# Nanobody substitutions against a Fido domain-containing protein

Target, a Fido domain-containing protein from Lactobacillales: MNFLTENNLITINAYLIQRYSPGEDVGVKVPEALDMTVNSVHTSLFGEEMYPTLFDKSAVLFINLIKKHCFYNANKRTAYHALATFLQMNNYEILLETDDAVEFCVMVATWDDEFDILKKKVRNTIKDNSKALDV

Starting nanobody, numbered sequentially along the chain: QVQLVESGGGLVQPGRSLRLSCAASGYNSFSYKMAWYRQAPGKQRELVASITTFGIANYADSVKGRFTISRDNGKNTVYLQMNSLKPEDTAVYYCNVKGRNYWGQGTQVTVSS

Predicted structure:
Amino acid sequence: MNFLTENNLITINAYLIQRYSPGEDVGVKVPEALDMTVNSVHTSLFGEEMYPTLFDKSAVLFINLIKKHCFYNANKRTAYHALATFLQMNNYEILLETDDAVEFCVMVATWDDEFDILKKKVRNTIKDNSKALDV
Amino acid sequence: QVQLVESGGGLVQPGRSLRLSCAASGYNSFSYKMAWYRQAPGKQRELVASITTFGIANYADSVKGRFTISRDNGKNTVYLQMNSLKPEDTAVYYCNVKGRNYWGQGTQVTVSS
Repeated sequence: MNFLTENNLITINAYLIQRYSPGEDVGVKVPEALDMTVNSVHTSLFGEEMYPTLFDKSAVLFINLIKKHCFYNANKRTAYHALATFLQMNNYEILLETDDAVEFCVMVATWDDEFDILKKKVRNTIKDNSKALDV
Repeated sequence: QVQLVESGGGLVQPGRSLRLSCAASGYNSFSYKMAWYRQAPGKQRELVASITTFGIANYADSVKGRFTISRDNGKNTVYLQMNSLKPEDTAVYYCNVKGRNYWGQGTQVTVSS
């Protein structure tokens, strides 16, 4: 399984700001949050991975990029494109139309209930809307 | 209509370099994983290199360290820099959108003395 680095996320954020909102500030607002976000997909408890599948890891990455506000700007857009890139690196493609992708980001950003419920909902949404790519 | 147009092929001596380009039209390649394939006479088409939307590349073992895939999303163009070319690299090279049946016409690369 192939993983995104902090530099990959910084590059994605900078590109998206330049393309979609070139007047907004580029940069990492909360470096500790970015570090934790990249490492949280590897979290283990009692020798077992908390996020064992590609889709489990995808969900926690996506949620944390939206909610932890690692960047000054474009946090939701960066989260979605990071998700899409992570899936591409692992030979999957997410198939959400633009309006559905926006709605998905907003649902995560506005979620204020149990984290475990959100995580399962996000994982299932990613899984149900992704297809495997041939190698 | 979706069109992929490969260019930059030619006849070169062993050890020389070529740079291939793939221009996409009628299709925004920004959201998609892109790939270069090659097909030698009498052989099946094989994956050479692939690249994600934001530039993360993967290579076939036979070309690692010699070939570099890149993309310019602003120009909707994918490149293959081919260094230290060998006779075994002789093939028609094709650009492709991964997971889609969109292929160009190919560009011939011939490596010979």

Every structure and effect described here comes from a computational prediction, not a measurement.

## CDR1, CDR2 and the target's helices

Against the target, the S31A+F54H variant is predicted to perform far worse than the starting design, which remains the incumbent. Originally, the binder's S31 backbone hydrogen-bonds to target Q88, and its F54 nestles among target I12, Y15, L16 and H81. The variant cannot be placed reliably. Polar histidine may suit that largely hydrophobic patch poorly, though the two substitutions are not separated here.

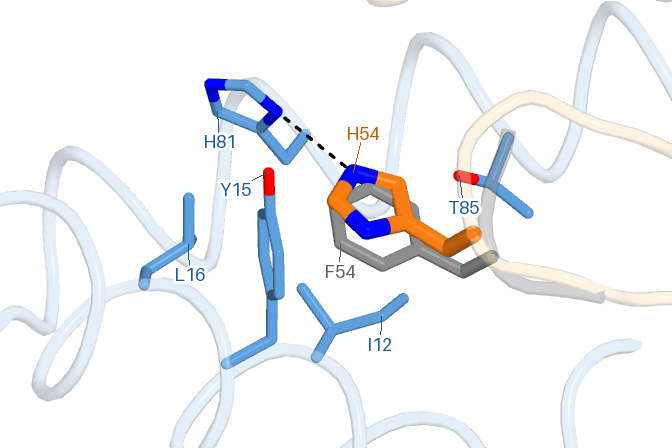
F54H, with the old side chain gray, the new one orange, and target I12, Y15, L16 and H81 blue. These views use one predicted model apiece and draw its polar contacts as dashes; only those that persist from model to model count as bonds in the text.

Against the incumbent, K33M+F54I loses on predicted affinity, and its binding geometry is uncertain. Methionine cannot reproduce the hydrogen bonds from binder K33 to the target's Q88 backbone and N91, while isoleucine removes the ring at position 54. Either loss could matter.

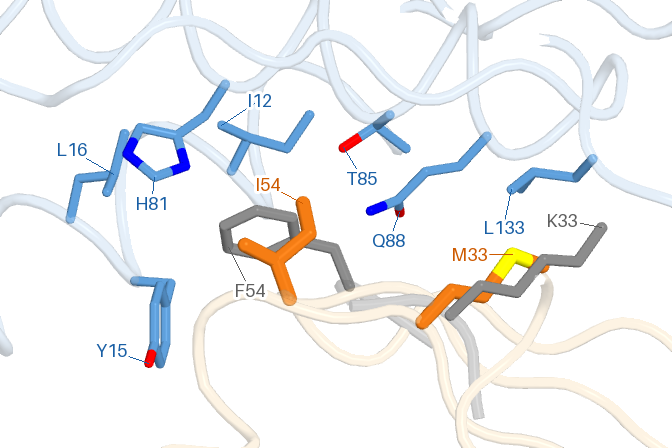
K33M+F54I near target I12, Y15, L16, H81 and Q88.

The predicted effect of T52V is that binding gets neither stronger nor weaker, so it is set aside. Valine resembles threonine in shape and rests against the same target residues, Q88 and M89. Elsewhere, binder K98 loses its hydrogen bond to the backbone of target D134.

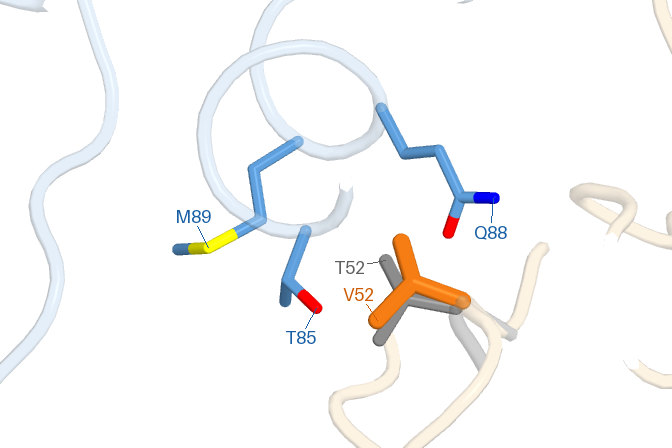
T52V beside target T85, Q88 and M89.

I'd call F30Y+F54V a heavy loser for predicted binding. In the incumbent, F30 lies against target Y15 and R19; the variant has no dependable placement. Valine may be too small to fill the space F54 occupies, but the added hydroxyl at position 30 could also contribute.

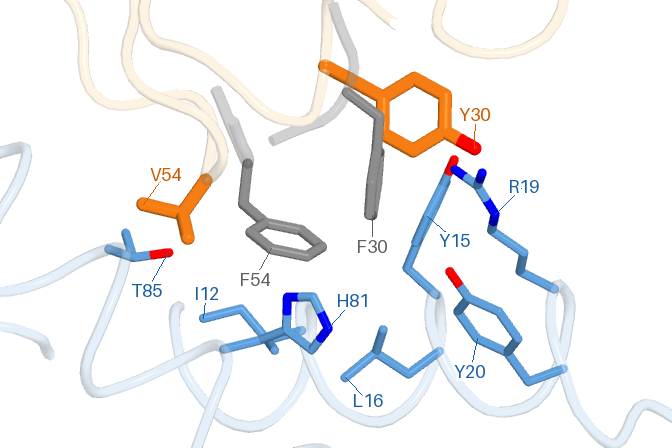
F30Y+F54V laid onto the earlier design's pose, with target I12, Y15, L16, R19 and H81.

## CDR3, the target's tail and the helical face

Checked in silico, Y32K+K98V looks like an upgrade, and it becomes the incumbent. In CDR1, lysine turns a simple contact with target E93 into a salt bridge. In CDR3, valine trades the hydrogen bond to target D134 for hydrophobic contact with target L133 and V135, while binder G99 gains a backbone-to-backbone hydrogen bond with D134. Both substitutions make chemical sense, but neither can be credited alone.

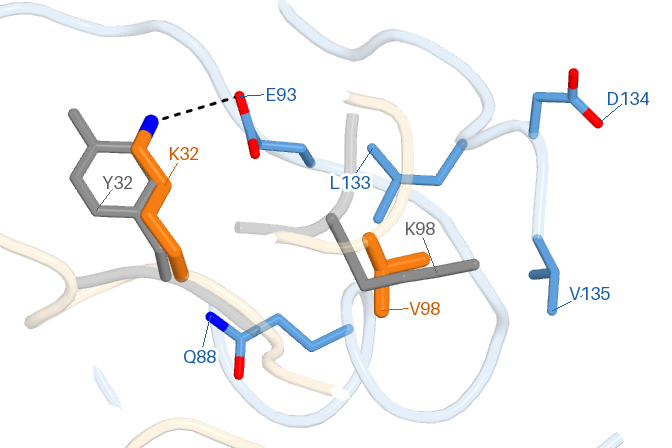
Y32K+K98V with target E93, L133, D134 and V135.

Against the target, the S31A variant is predicted to perform on par with the incumbent and is not kept. The hydrogen bond to target Q88 comes from the backbone, so alanine preserves it. This points to F54H as the likelier problem in the first variant.

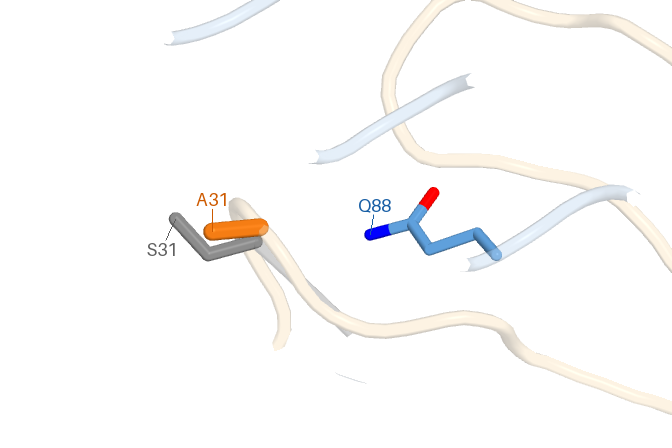
S31A beside target Q88.

Compared with the incumbent, F54Y+G99S loses on computed affinity. Tyrosine gains a hydrogen bond to target H81 but gives up contact with target L16. Serine touches target L133 and D134 and bonds to the latter's backbone, replacing glycine's backbone-to-backbone link. The new polar contacts apparently do not repay what is lost.

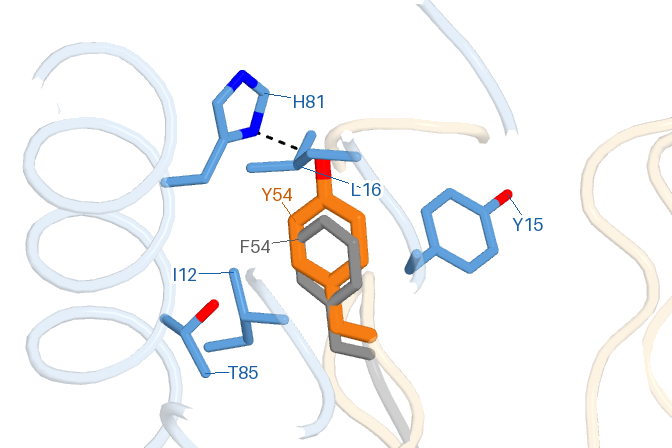
F54Y among target I12, Y15, L16 and H81.

The expected effect of V98F is that binding gets weaker. Phenylalanine keeps target L133 and V135 and also reaches target N91, while binder L47 meets V135. However, binder R100 loses its salt bridge to target E93, suggesting that the bulky ring shifts CDR3 unfavorably.

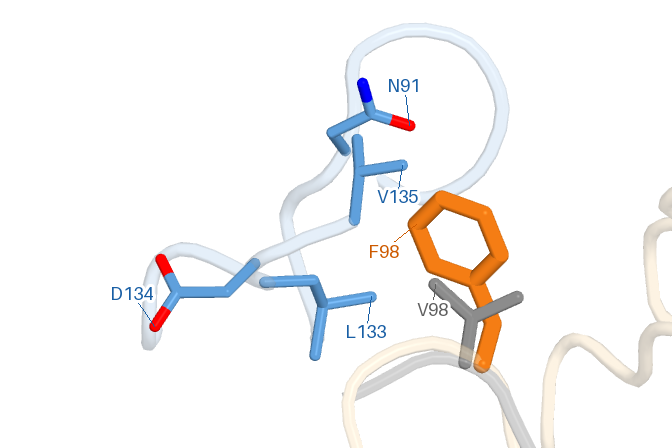
V98F with target N91, L133, D134 and V135.

On the prediction, I'd call V98T+G99N a loser by a wide margin, with no trustworthy complex to inspect. Threonine brings a hydroxyl to the spot facing the target's nonpolar L133 and V135, and asparagine may disfavor the backbone shape that lets binder G99 pair with target D134.

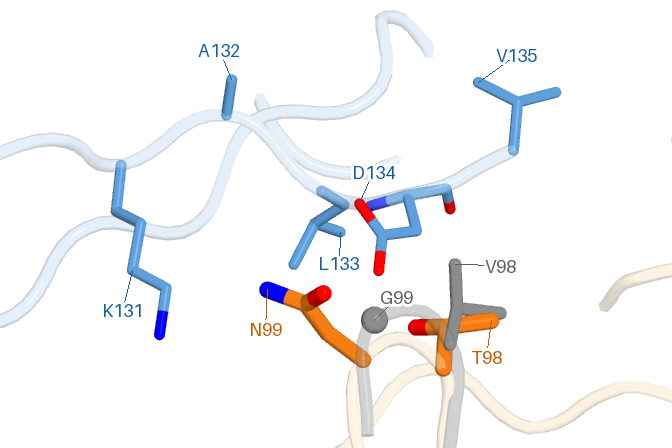
V98T+G99N alongside target residues K131 to V135.

## Around target Y15 and Q88

Checked in silico, F54L looks like a severe downgrade, and its docking is unresolved. This variant isolates position 54. Leucine is still hydrophobic, so the patch formed by target I12, Y15, L16 and H81 seems to need phenylalanine's size or flat aromatic shape as well.

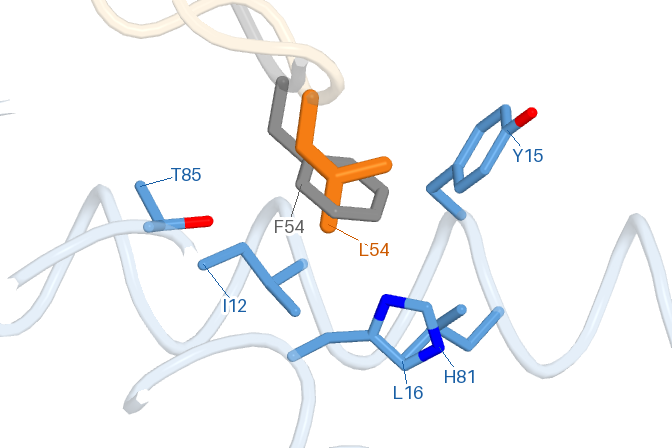
F54L among target I12, Y15, L16 and H81.

The F30S+S31A variant is modelled as performing on par with the incumbent, which stays. Serine gives up the contacts with target Y15 and R19, and alanine again keeps the backbone bond to target Q88. Unlike F54, the binder's F30 appears dispensable despite sitting at the interface.

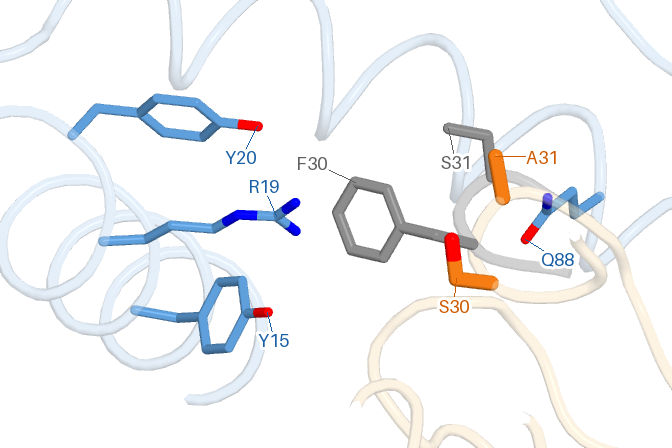
F30S+S31A with target Y15, R19, Y20 and Q88.

Against the incumbent, K33E+F54Y loses badly on predicted affinity, and no clear binding mode emerges. Glutamate reverses the charge and cannot donate lysine's hydrogen bonds to target Q88 and N91. That may explain a steeper fall than with F54Y+G99S, though K33E is not tested alone.

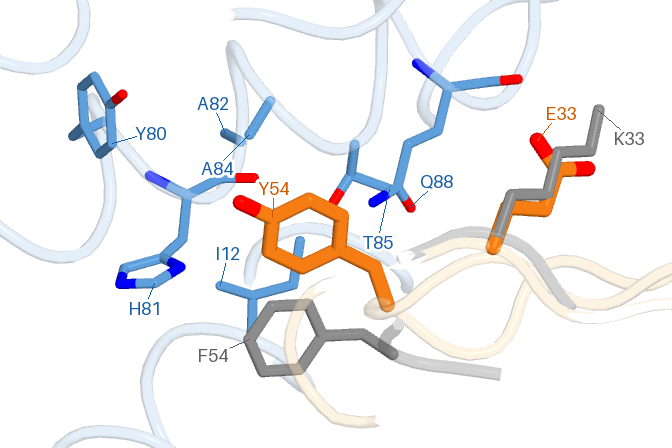
K33E+F54Y laid onto the earlier design's pose, with target I12, H81, T85 and Q88.

The computed effect of T52V+N58D is that binding gets stronger, making this variant the incumbent. Valine keeps target Q88 and M89 but leaves T85, and binder T53 loses a hydrogen bond to Q88. Position 58, also in CDR2, has no lasting target contact before or after. T52V alone was neutral on the starting design, which hints at N58D or the combination, but the contacts do not explain the gain.

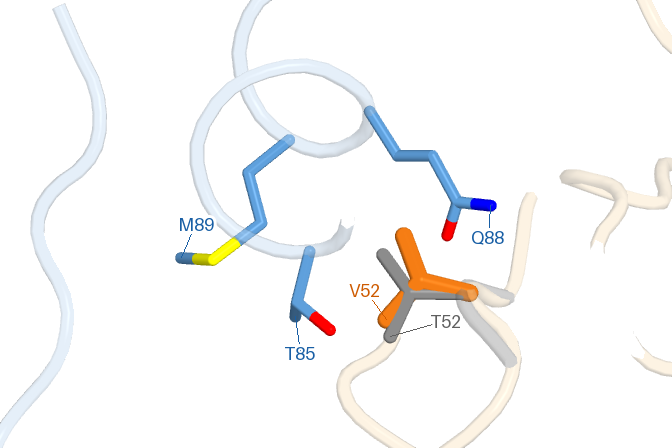
T52V next to target T85, Q88 and M89.

I'd call T53L a loser for modelled binding. The incumbent's threonine only grazes target Q88, and leucine merely brushes target H81 and Q88. The extra bulk finds little to hold and might disturb the loop carrying the neighboring F54.

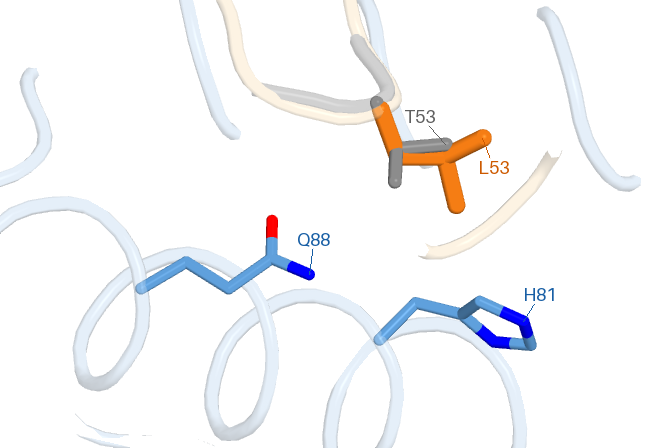
T53L near target H81 and Q88.

Checked in silico, S29I looks like an upgrade and is carried forward. Neither serine nor isoleucine at this CDR1 position steadily engages the target, but the binder's framework residue N73 gains a hydrogen bond to target Y15. The benefit may be indirect, through how CDR1 settles against the framework.

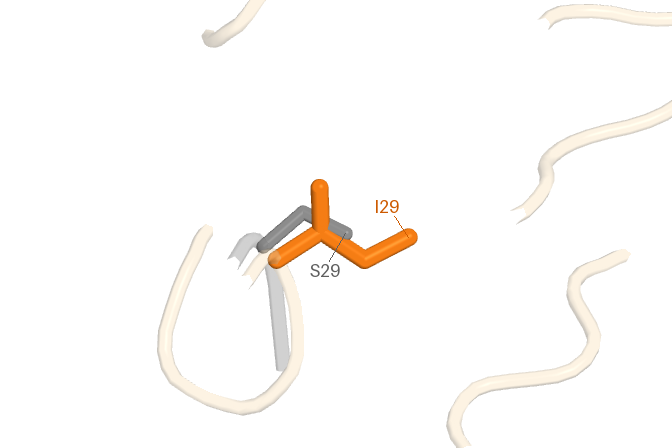
S29I, with no target residue close enough to be drawn.

## The whole interface

The best design is S29I+Y32K+T52V+N58D+K98V. It is predicted to bind far better than the start, and its interface is modelled with confidence.

Final sequence: QVQLVESGGGLVQPGRSLRLSCAASGYNIFSKKMAWYRQAPGKQRELVASIVTFGIADYADSVKGRFTISRDNGKNTVYLQMNSLKPEDTAVYYCNVVGRNYWGQGTQVTVSS

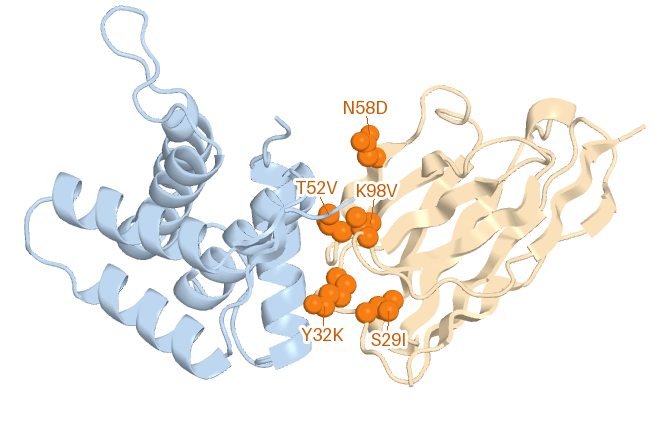
The final complex, with the target pale blue, the binder pale orange and side chains that differ from the start as orange spheres.

The predictions favor phenylalanine at binder position 54, facing target I12, Y15, L16 and H81; every variant replacing it falls behind. They also favor keeping binder K33 as a hydrogen-bond donor to target Q88 and N91, although it is only ever changed together with F54. Toward the target's strands and tail, the preferred combination is binder K32 and R100 pairing with target E93, a compact hydrophobic V98 against target L133 and V135, and G99 bonding through its backbone to target D134.

Binder positions 30 and 31 tolerate small side chains, and 52 accepts threonine or valine. Isoleucine at 29 is favored without steady target contact, as is aspartate at 58 alongside V52. The predictions argue against extra bulk at 53 or 98, and against polar replacements at 98 and 99 in the combinations tried.